Q: The target is a YpoC-like domain-containing protein from Sporosarcina: MLNYKNRDHEVLNSYWDKWLGLSDEIAAALKQKDRKVVPLMETAINNYSEMLSSFVFIEPTAVEDTSQAIEPLNGHERLLFIREKMNREFAYIQLKALYSEAQKKAVSLLARNMIKSR

The starting nanobody, numbered sequentially along its chain, is: QVQLQESGGGLVQAGGSLRLSCAASGSISSKAPMGWYRQAPGKQRELVAAITSSGLTRYANSVKGRFTISRDNAANTVYLQMNSLKPEDTAVYYCNVFEYSVDGGFQDYWGQGTQVTVSS

A: Every structure and binding outcome discussed here is computed, and none has been measured.

Q: What do Arg58→Tyr in the nanobody's CDR2 and Ser101→Ile in CDR3 do?

A: Computed binding goes down sharply, and no reliable pose emerges. Arg58 had rested against the target's Phe57 and hydrogen-bonded to its Asn113, while Ser101 only grazed its His76. Either mutation could be responsible.

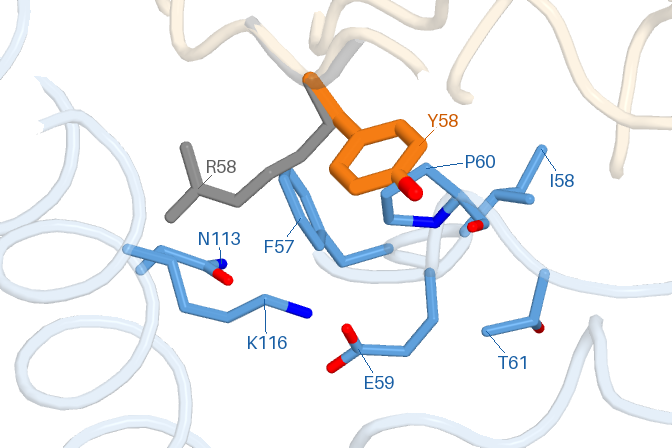
Arg58→Tyr near target Phe57 and Asn113, with the old side chain gray, the new one orange and target residues blue. Throughout, dashed lines are the polar contacts of just the one model drawn; the description keeps to bonds found in a majority of the models.

Q: What about Ser54→Asn in CDR2?

A: Predicted binding is essentially unchanged, so the serine stays. It hydrogen-bonds to the target's Asp8; asparagine, in a shifted pose, bonds to Tyr15 and makes a backbone hydrogen bond with Arg7. Both touch Val11, and the exchange of polar partners seems to even out.

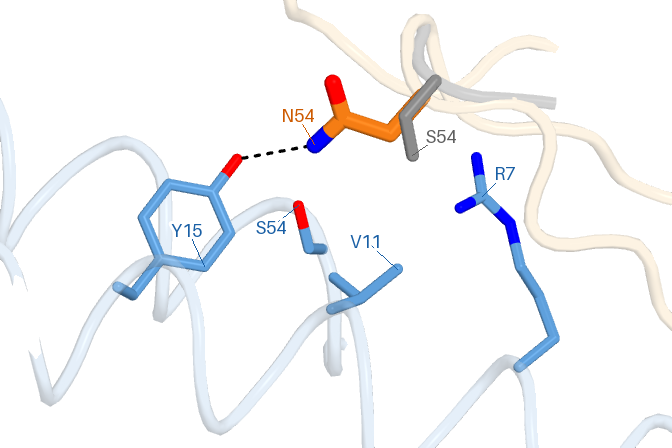
Ser54→Asn with target Arg7, Val11 and Tyr15.

Q: And Ser54→Gly with Glu99→Asp in CDR3?

A: This pair is predicted to weaken binding greatly, leaving the placement uncertain. Glycine lacks the hydroxyl that could bond to the target's Asp8. Glu99 hardly touched the target, though shortening it might disturb its own loop.

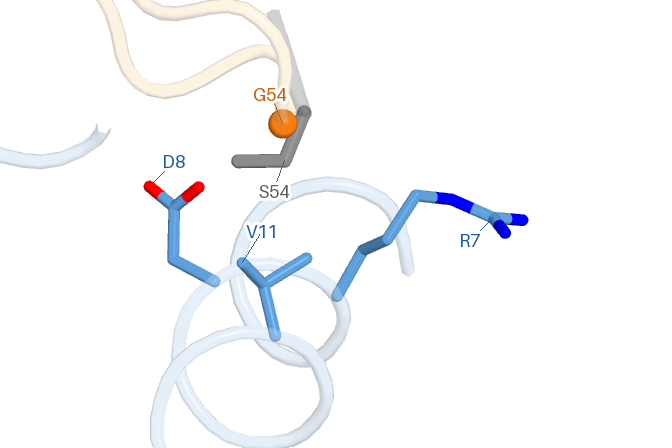
Ser54→Gly beside target Arg7, Asp8 and Val11.

Q: How does Ala32→Tyr in CDR1 fare with Ser101→Tyr?

A: Computed binding falls steeply, with no dependable pose. The two small residues only brushed the target, at Ser53 and His76 respectively. There may be too little room for an aromatic ring at one or both.

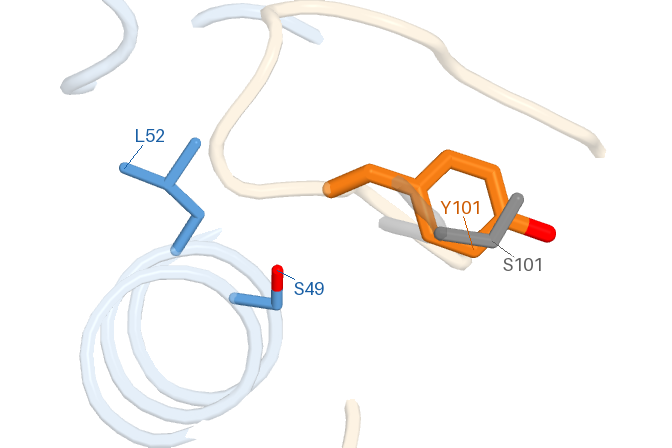
Ser101→Tyr near target Ser49 and Leu52.

Q: What happens with Asn96→Asp and Gly105→Asp, both in CDR3?

A: Binding is predicted to be far weaker, and the complex is poorly defined. Asn96 had no lasting target contact, but Gly105 made a backbone hydrogen bond with the target's His76. A side chain there might disrupt that approach, though the added negative charges could also matter.

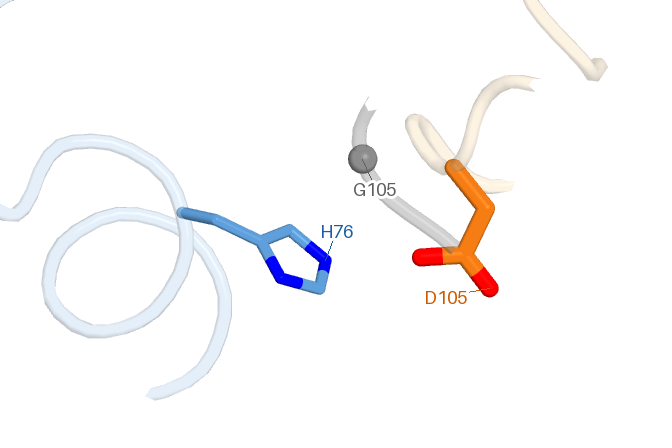
Gly105→Asp beside target His76.

Q: What does Phe98→Pro in CDR3 do?

A: It is predicted to strengthen binding, and this mutant becomes the best design so far. Phenylalanine only skimmed the target's Val56 and Thr66, whereas proline sits against Val56 and Phe57. The nanobody shifts: framework Tyr37 and Leu47 reach that same Phe57, and Arg58 forms a salt bridge with the target's Asp8, which loses its bond to nanobody Ser54. The compact ring probably lets a hydrophobic cluster close around Phe57.

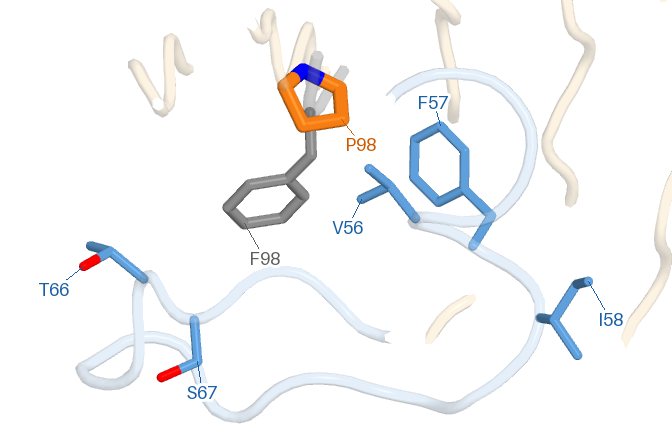
Phe98→Pro with target Val56, Phe57 and Thr66.

Q: With Pro98 in place, what about Asp103→Asn and Phe106→Ile in CDR3?

A: Computed binding drops heavily, and no convincing pose remains. Neutral asparagine cannot keep Asp103's salt bridge to the target's Arg83, and isoleucine removes the ring that lay against Thr66 and Gln68. Their separate costs are unknown.

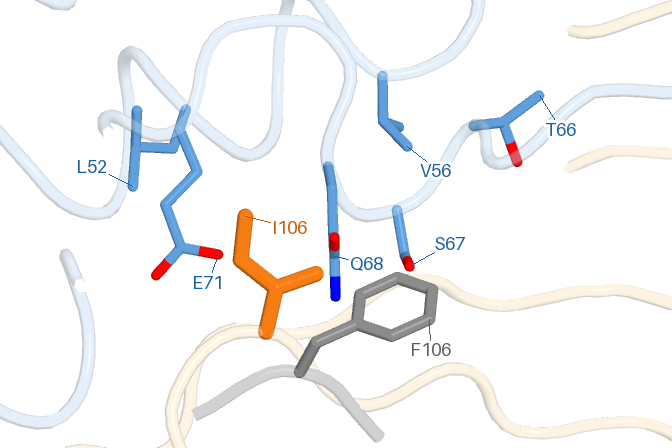
Phe106→Ile near target Thr66 and Gln68.

Q: And Arg58→Ser with Val102→Asn in CDR3?

A: A large loss of binding is predicted, without a trustworthy pose. Serine gives up the salt bridge to the target's Asp8. Asparagine puts a polar amide where valine met the target's Ile45, Leu79 and Arg83, a largely greasy surface that probably suits it poorly.

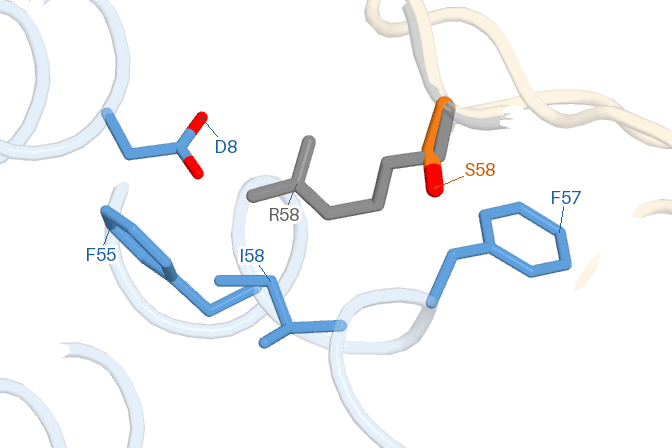
Arg58→Ser near target Asp8, Phe57 and Ile58.

Q: What comes of Tyr100→Gln and Gly105→Tyr in CDR3?

A: Computed binding goes far down, and the pose is unresolved. Tyr100 had spread across the target's Ser49, Leu52, Gln68 and Leu79 and hydrogen-bonded to Glu71. Glutamine offers less surface, while the new tyrosine may crowd the target's His76.

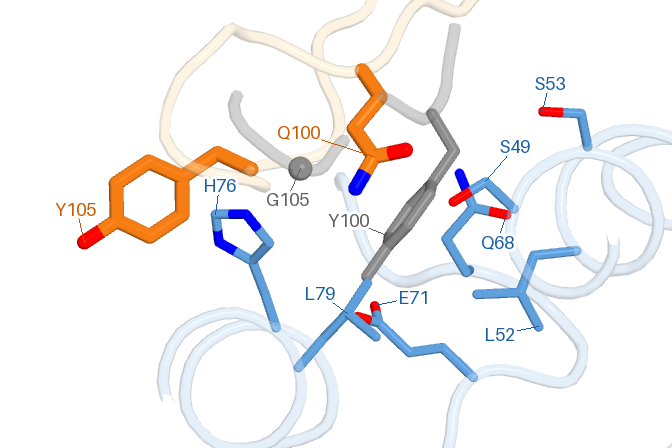
Tyr100→Gln and Gly105→Tyr with target Leu52, Glu71, His76 and Leu79.

Q: How about Arg58→Ile with Asp103→Asn?

A: Together they are predicted to weaken binding severely, with no credible pose. Each removes a charge used in a salt bridge, to the target's Asp8 and Arg83 respectively. Isoleucine's hydrophobic surface apparently cannot compensate.

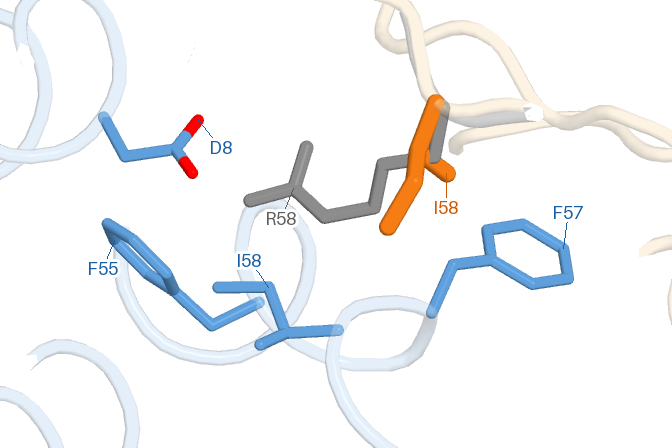
Arg58→Ile near target Asp8, Phe57 and Ile58.

Q: What do Pro33→Arg in CDR1 and Phe106→Arg do?

A: Computed binding goes down. Pro33 lay against the target's Ser53 and Phe57; arginine instead hydrogen-bonds to the backbones of Ser53 and Val56. Arg106 makes only glancing contact where phenylalanine had nestled. The pose moves, and nanobody Tyr37, Leu47 and Ala50 all lose Phe57, suggesting that the new bonds do not repay the lost packing.

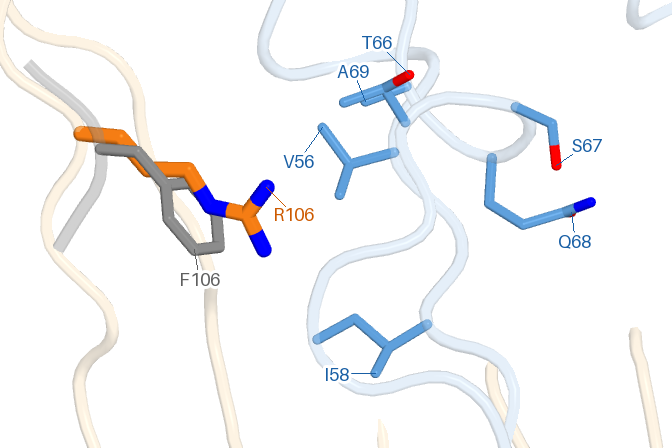
Phe106→Arg near target Val56, Thr66, Gln68 and Ala69.

Q: And Arg58→Asn alone?

A: Predicted binding is much weaker, and the nanobody finds no settled position. This single mutation shows that Arg58 itself matters. Asparagine probably lacks both the charge to pair with the target's Asp8 and the length to lie along Phe57 and Ile58.

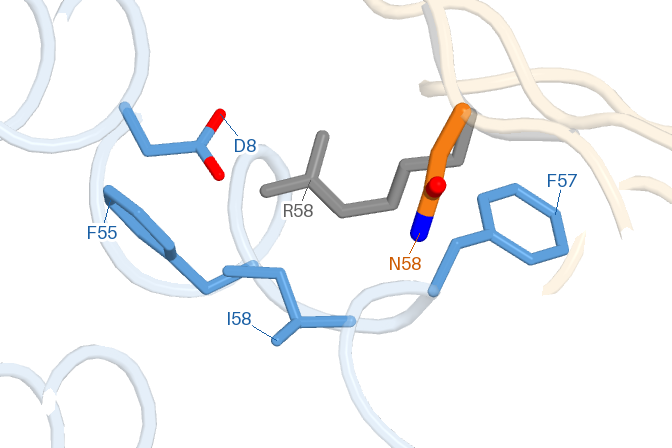
Arg58→Asn near target Asp8, Phe57 and Ile58.

Q: What about Thr52→Ile in CDR2 with Gly104→Thr in CDR3?

A: Computed binding goes up, making this the best design so far. Thr52 scarcely reached the target's Ser54, while the larger, nonpolar isoleucine presses against both it and Val11. Position 104 only brushes His76 before and after. The contacts point to Ile52, but neither mutation is tested alone.

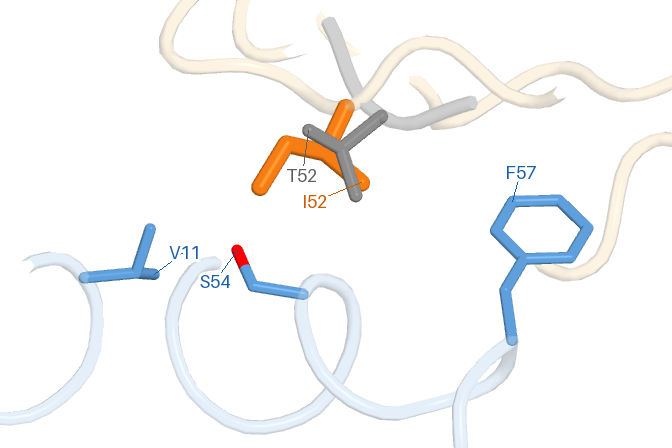
Thr52→Ile with target Val11, Ser54 and Phe57.

Q: Building on that, what do Tyr100→Lys and Thr104→Leu do?

A: They are predicted to weaken binding drastically, and no firm pose results. Lysine could in principle pair with the target's Glu71, but it lacks the flat ring that covered Leu52 and Leu79. Thr104 made little contact, and leucine's share in the loss is unclear.

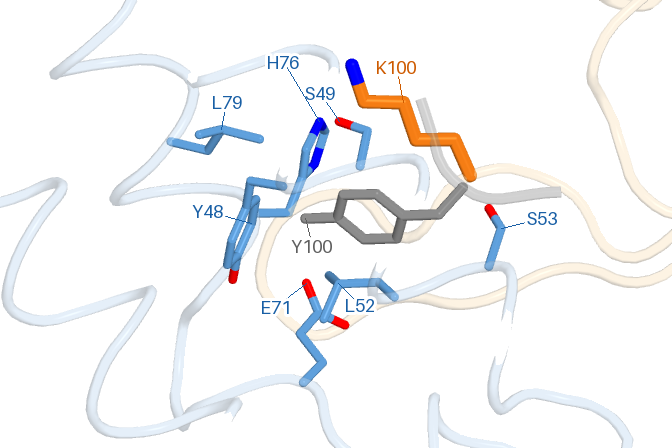
Tyr100→Lys near target Leu52, Glu71 and Leu79.

Q: And Gly105→Tyr by itself?

A: Computed binding goes down a long way. Tyrosine touches the target's His76 and hydrogen-bonds to Glu71, but glycine's backbone bond with His76 is gone. The pose shifts, pulling nanobody Pro33 and Ala50 off the target's Phe57. The ring seems to gain local contacts at the expense of the wider fit.

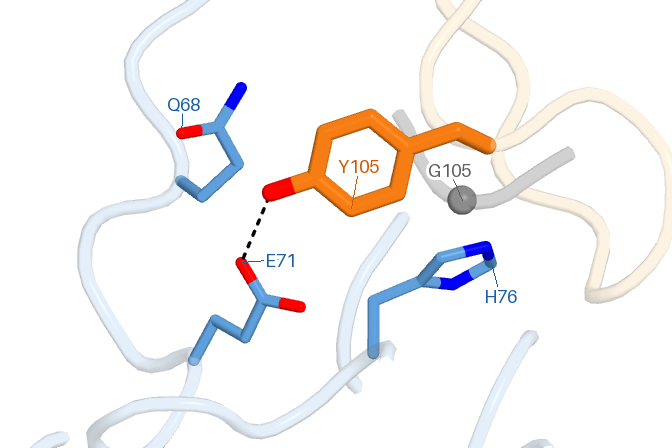
Gly105→Tyr with target Gln68, Glu71 and His76.

Q: What happens with Lys31→Gln in CDR1 and Leu56→Ile in CDR2?

A: The pair is predicted to strengthen binding and is carried forward as the best design so far. Glutamine rests against the target's Glu50, where lysine made a salt bridge. Ile56 keeps the target's Val11 but lets go of Arg7, and nanobody Ile52 trades the target's Ser54 for Tyr15. That hydrophobic contact may help, but the contacts do not clearly explain the gain or assign it to either mutation.

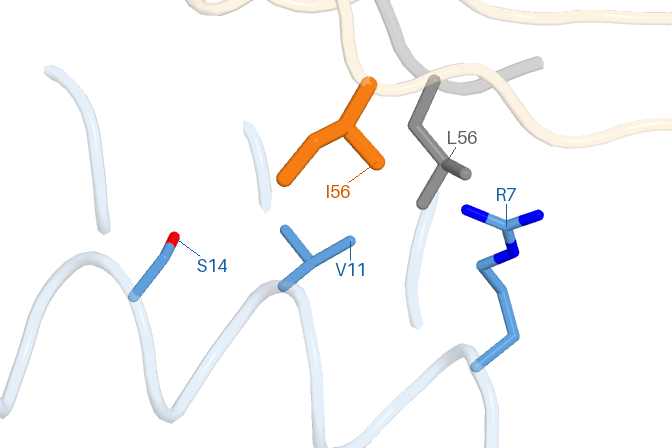
Leu56→Ile near target Arg7, Val11 and Ser14.

Q: How does Tyr100→Arg fare?

A: Computed binding plunges, leaving no reliable pose. Tyrosine had combined packing against the target's Ser49 and Leu52 with a hydrogen bond to Glu71. A flexible positive side chain appears to be a poor substitute, even beside that glutamate.

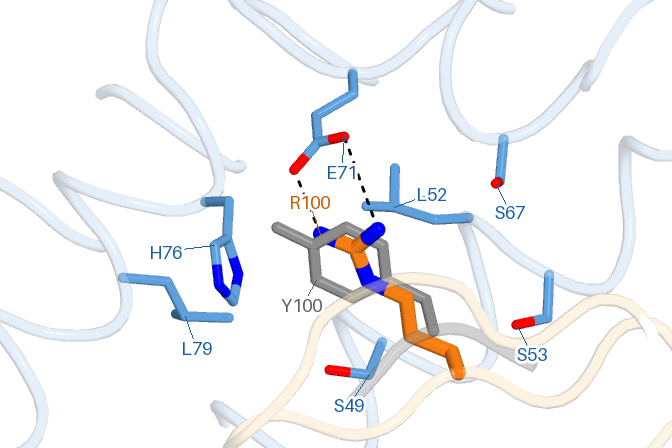
Tyr100→Arg near target Ser49, Leu52 and Glu71.

Q: What about Tyr100→Trp with Phe106→Ser?

A: This mutant is predicted to bind far more weakly. Tryptophan keeps the bond to the target's Glu71 and adds Tyr48 and Leu79, but loses the backbone bond with Ser53. Serine hydrogen-bonds to the target's Ser67, giving up phenylalanine's packing there and on Val56. The pose also shifts, taking nanobody Ile52 off Tyr15. Either mutation might drive the loss.

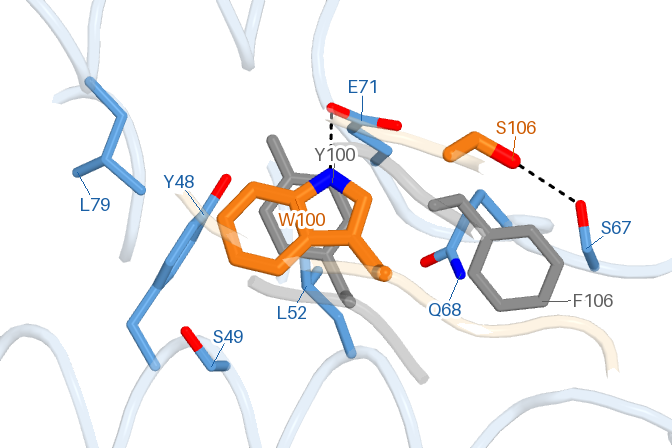
Tyr100→Trp and Phe106→Ser with target Tyr48, Leu52, Ser67 and Glu71.

Q: And Tyr100→Asn with Phe106→Trp?

A: Computed binding goes down markedly. Asparagine hydrogen-bonds to the target's Ser49 and keeps Leu52 and the Ser53 backbone bond, but no longer reaches Glu71. Tryptophan takes over that bond and adds Leu52, Ser53 and Gln68 to phenylalanine's contacts. These plentiful contacts do not explain the drop, though losing the tyrosine ring may contribute.

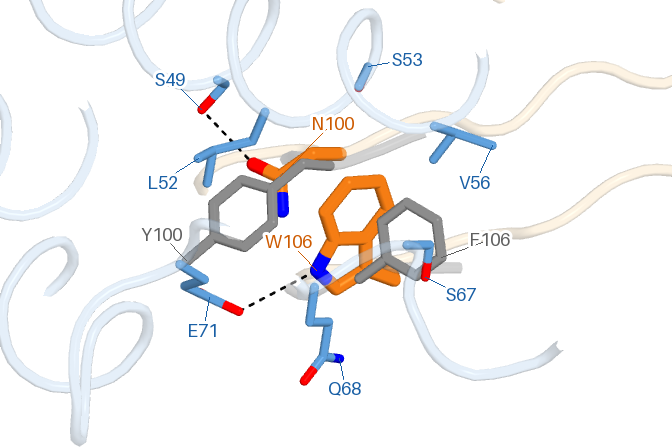
Tyr100→Asn and Phe106→Trp with target Ser49, Leu52, Val56 and Glu71.

Q: Which design is best overall?

A: The one carrying Lys31→Gln, Thr52→Ile, Leu56→Ile, Phe98→Pro and Gly104→Thr. It is predicted to bind far more strongly than the starting nanobody, with a confidently modelled interface.

Its sequence is: QVQLQESGGGLVQAGGSLRLSCAASGSISSQAPMGWYRQAPGKQRELVAAIISSGITRYANSVKGRFTISRDNAANTVYLQMNSLKPEDTAVYYCNVPEYSVDTGFQDYWGQGTQVTVSS

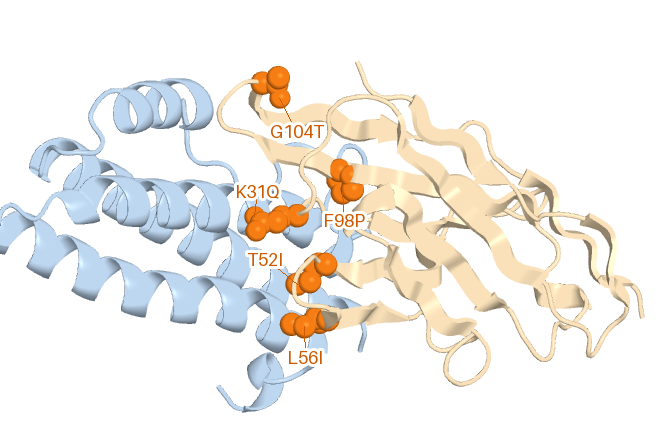
The whole final complex, with the target pale blue, the nanobody pale orange and side chains that differ from the start as orange spheres.

Q: What does this target want from a binder?

A: The predictions favor a snug nonpolar enclosure for the target's Phe57, built from nanobody Pro33, Tyr37, Leu47, Ala50 and Pro98. They also favor branched hydrophobic residues, Ile52 and Ile56, against the target's Val11, with Ile52 reaching Tyr15. Position 58 needs the length and positive charge of arginine to meet the target's Asp8.

In CDR3, they favor Tyr100 across the target's Leu52 and Glu71, and Gly105 for a close backbone approach to His76. Nonpolar Val102 by the target's Leu79, acidic Asp103 by Arg83 and aromatic Phe106 by Val56 also look worth keeping, although each was changed only in a pair. The salt bridge to the target's Glu50 appears dispensable.

The predictions argue against shortening or neutralizing Arg58, replacing Tyr100, putting bulk at 105, or gaining local contacts that pull the nanobody away from the target's Phe57.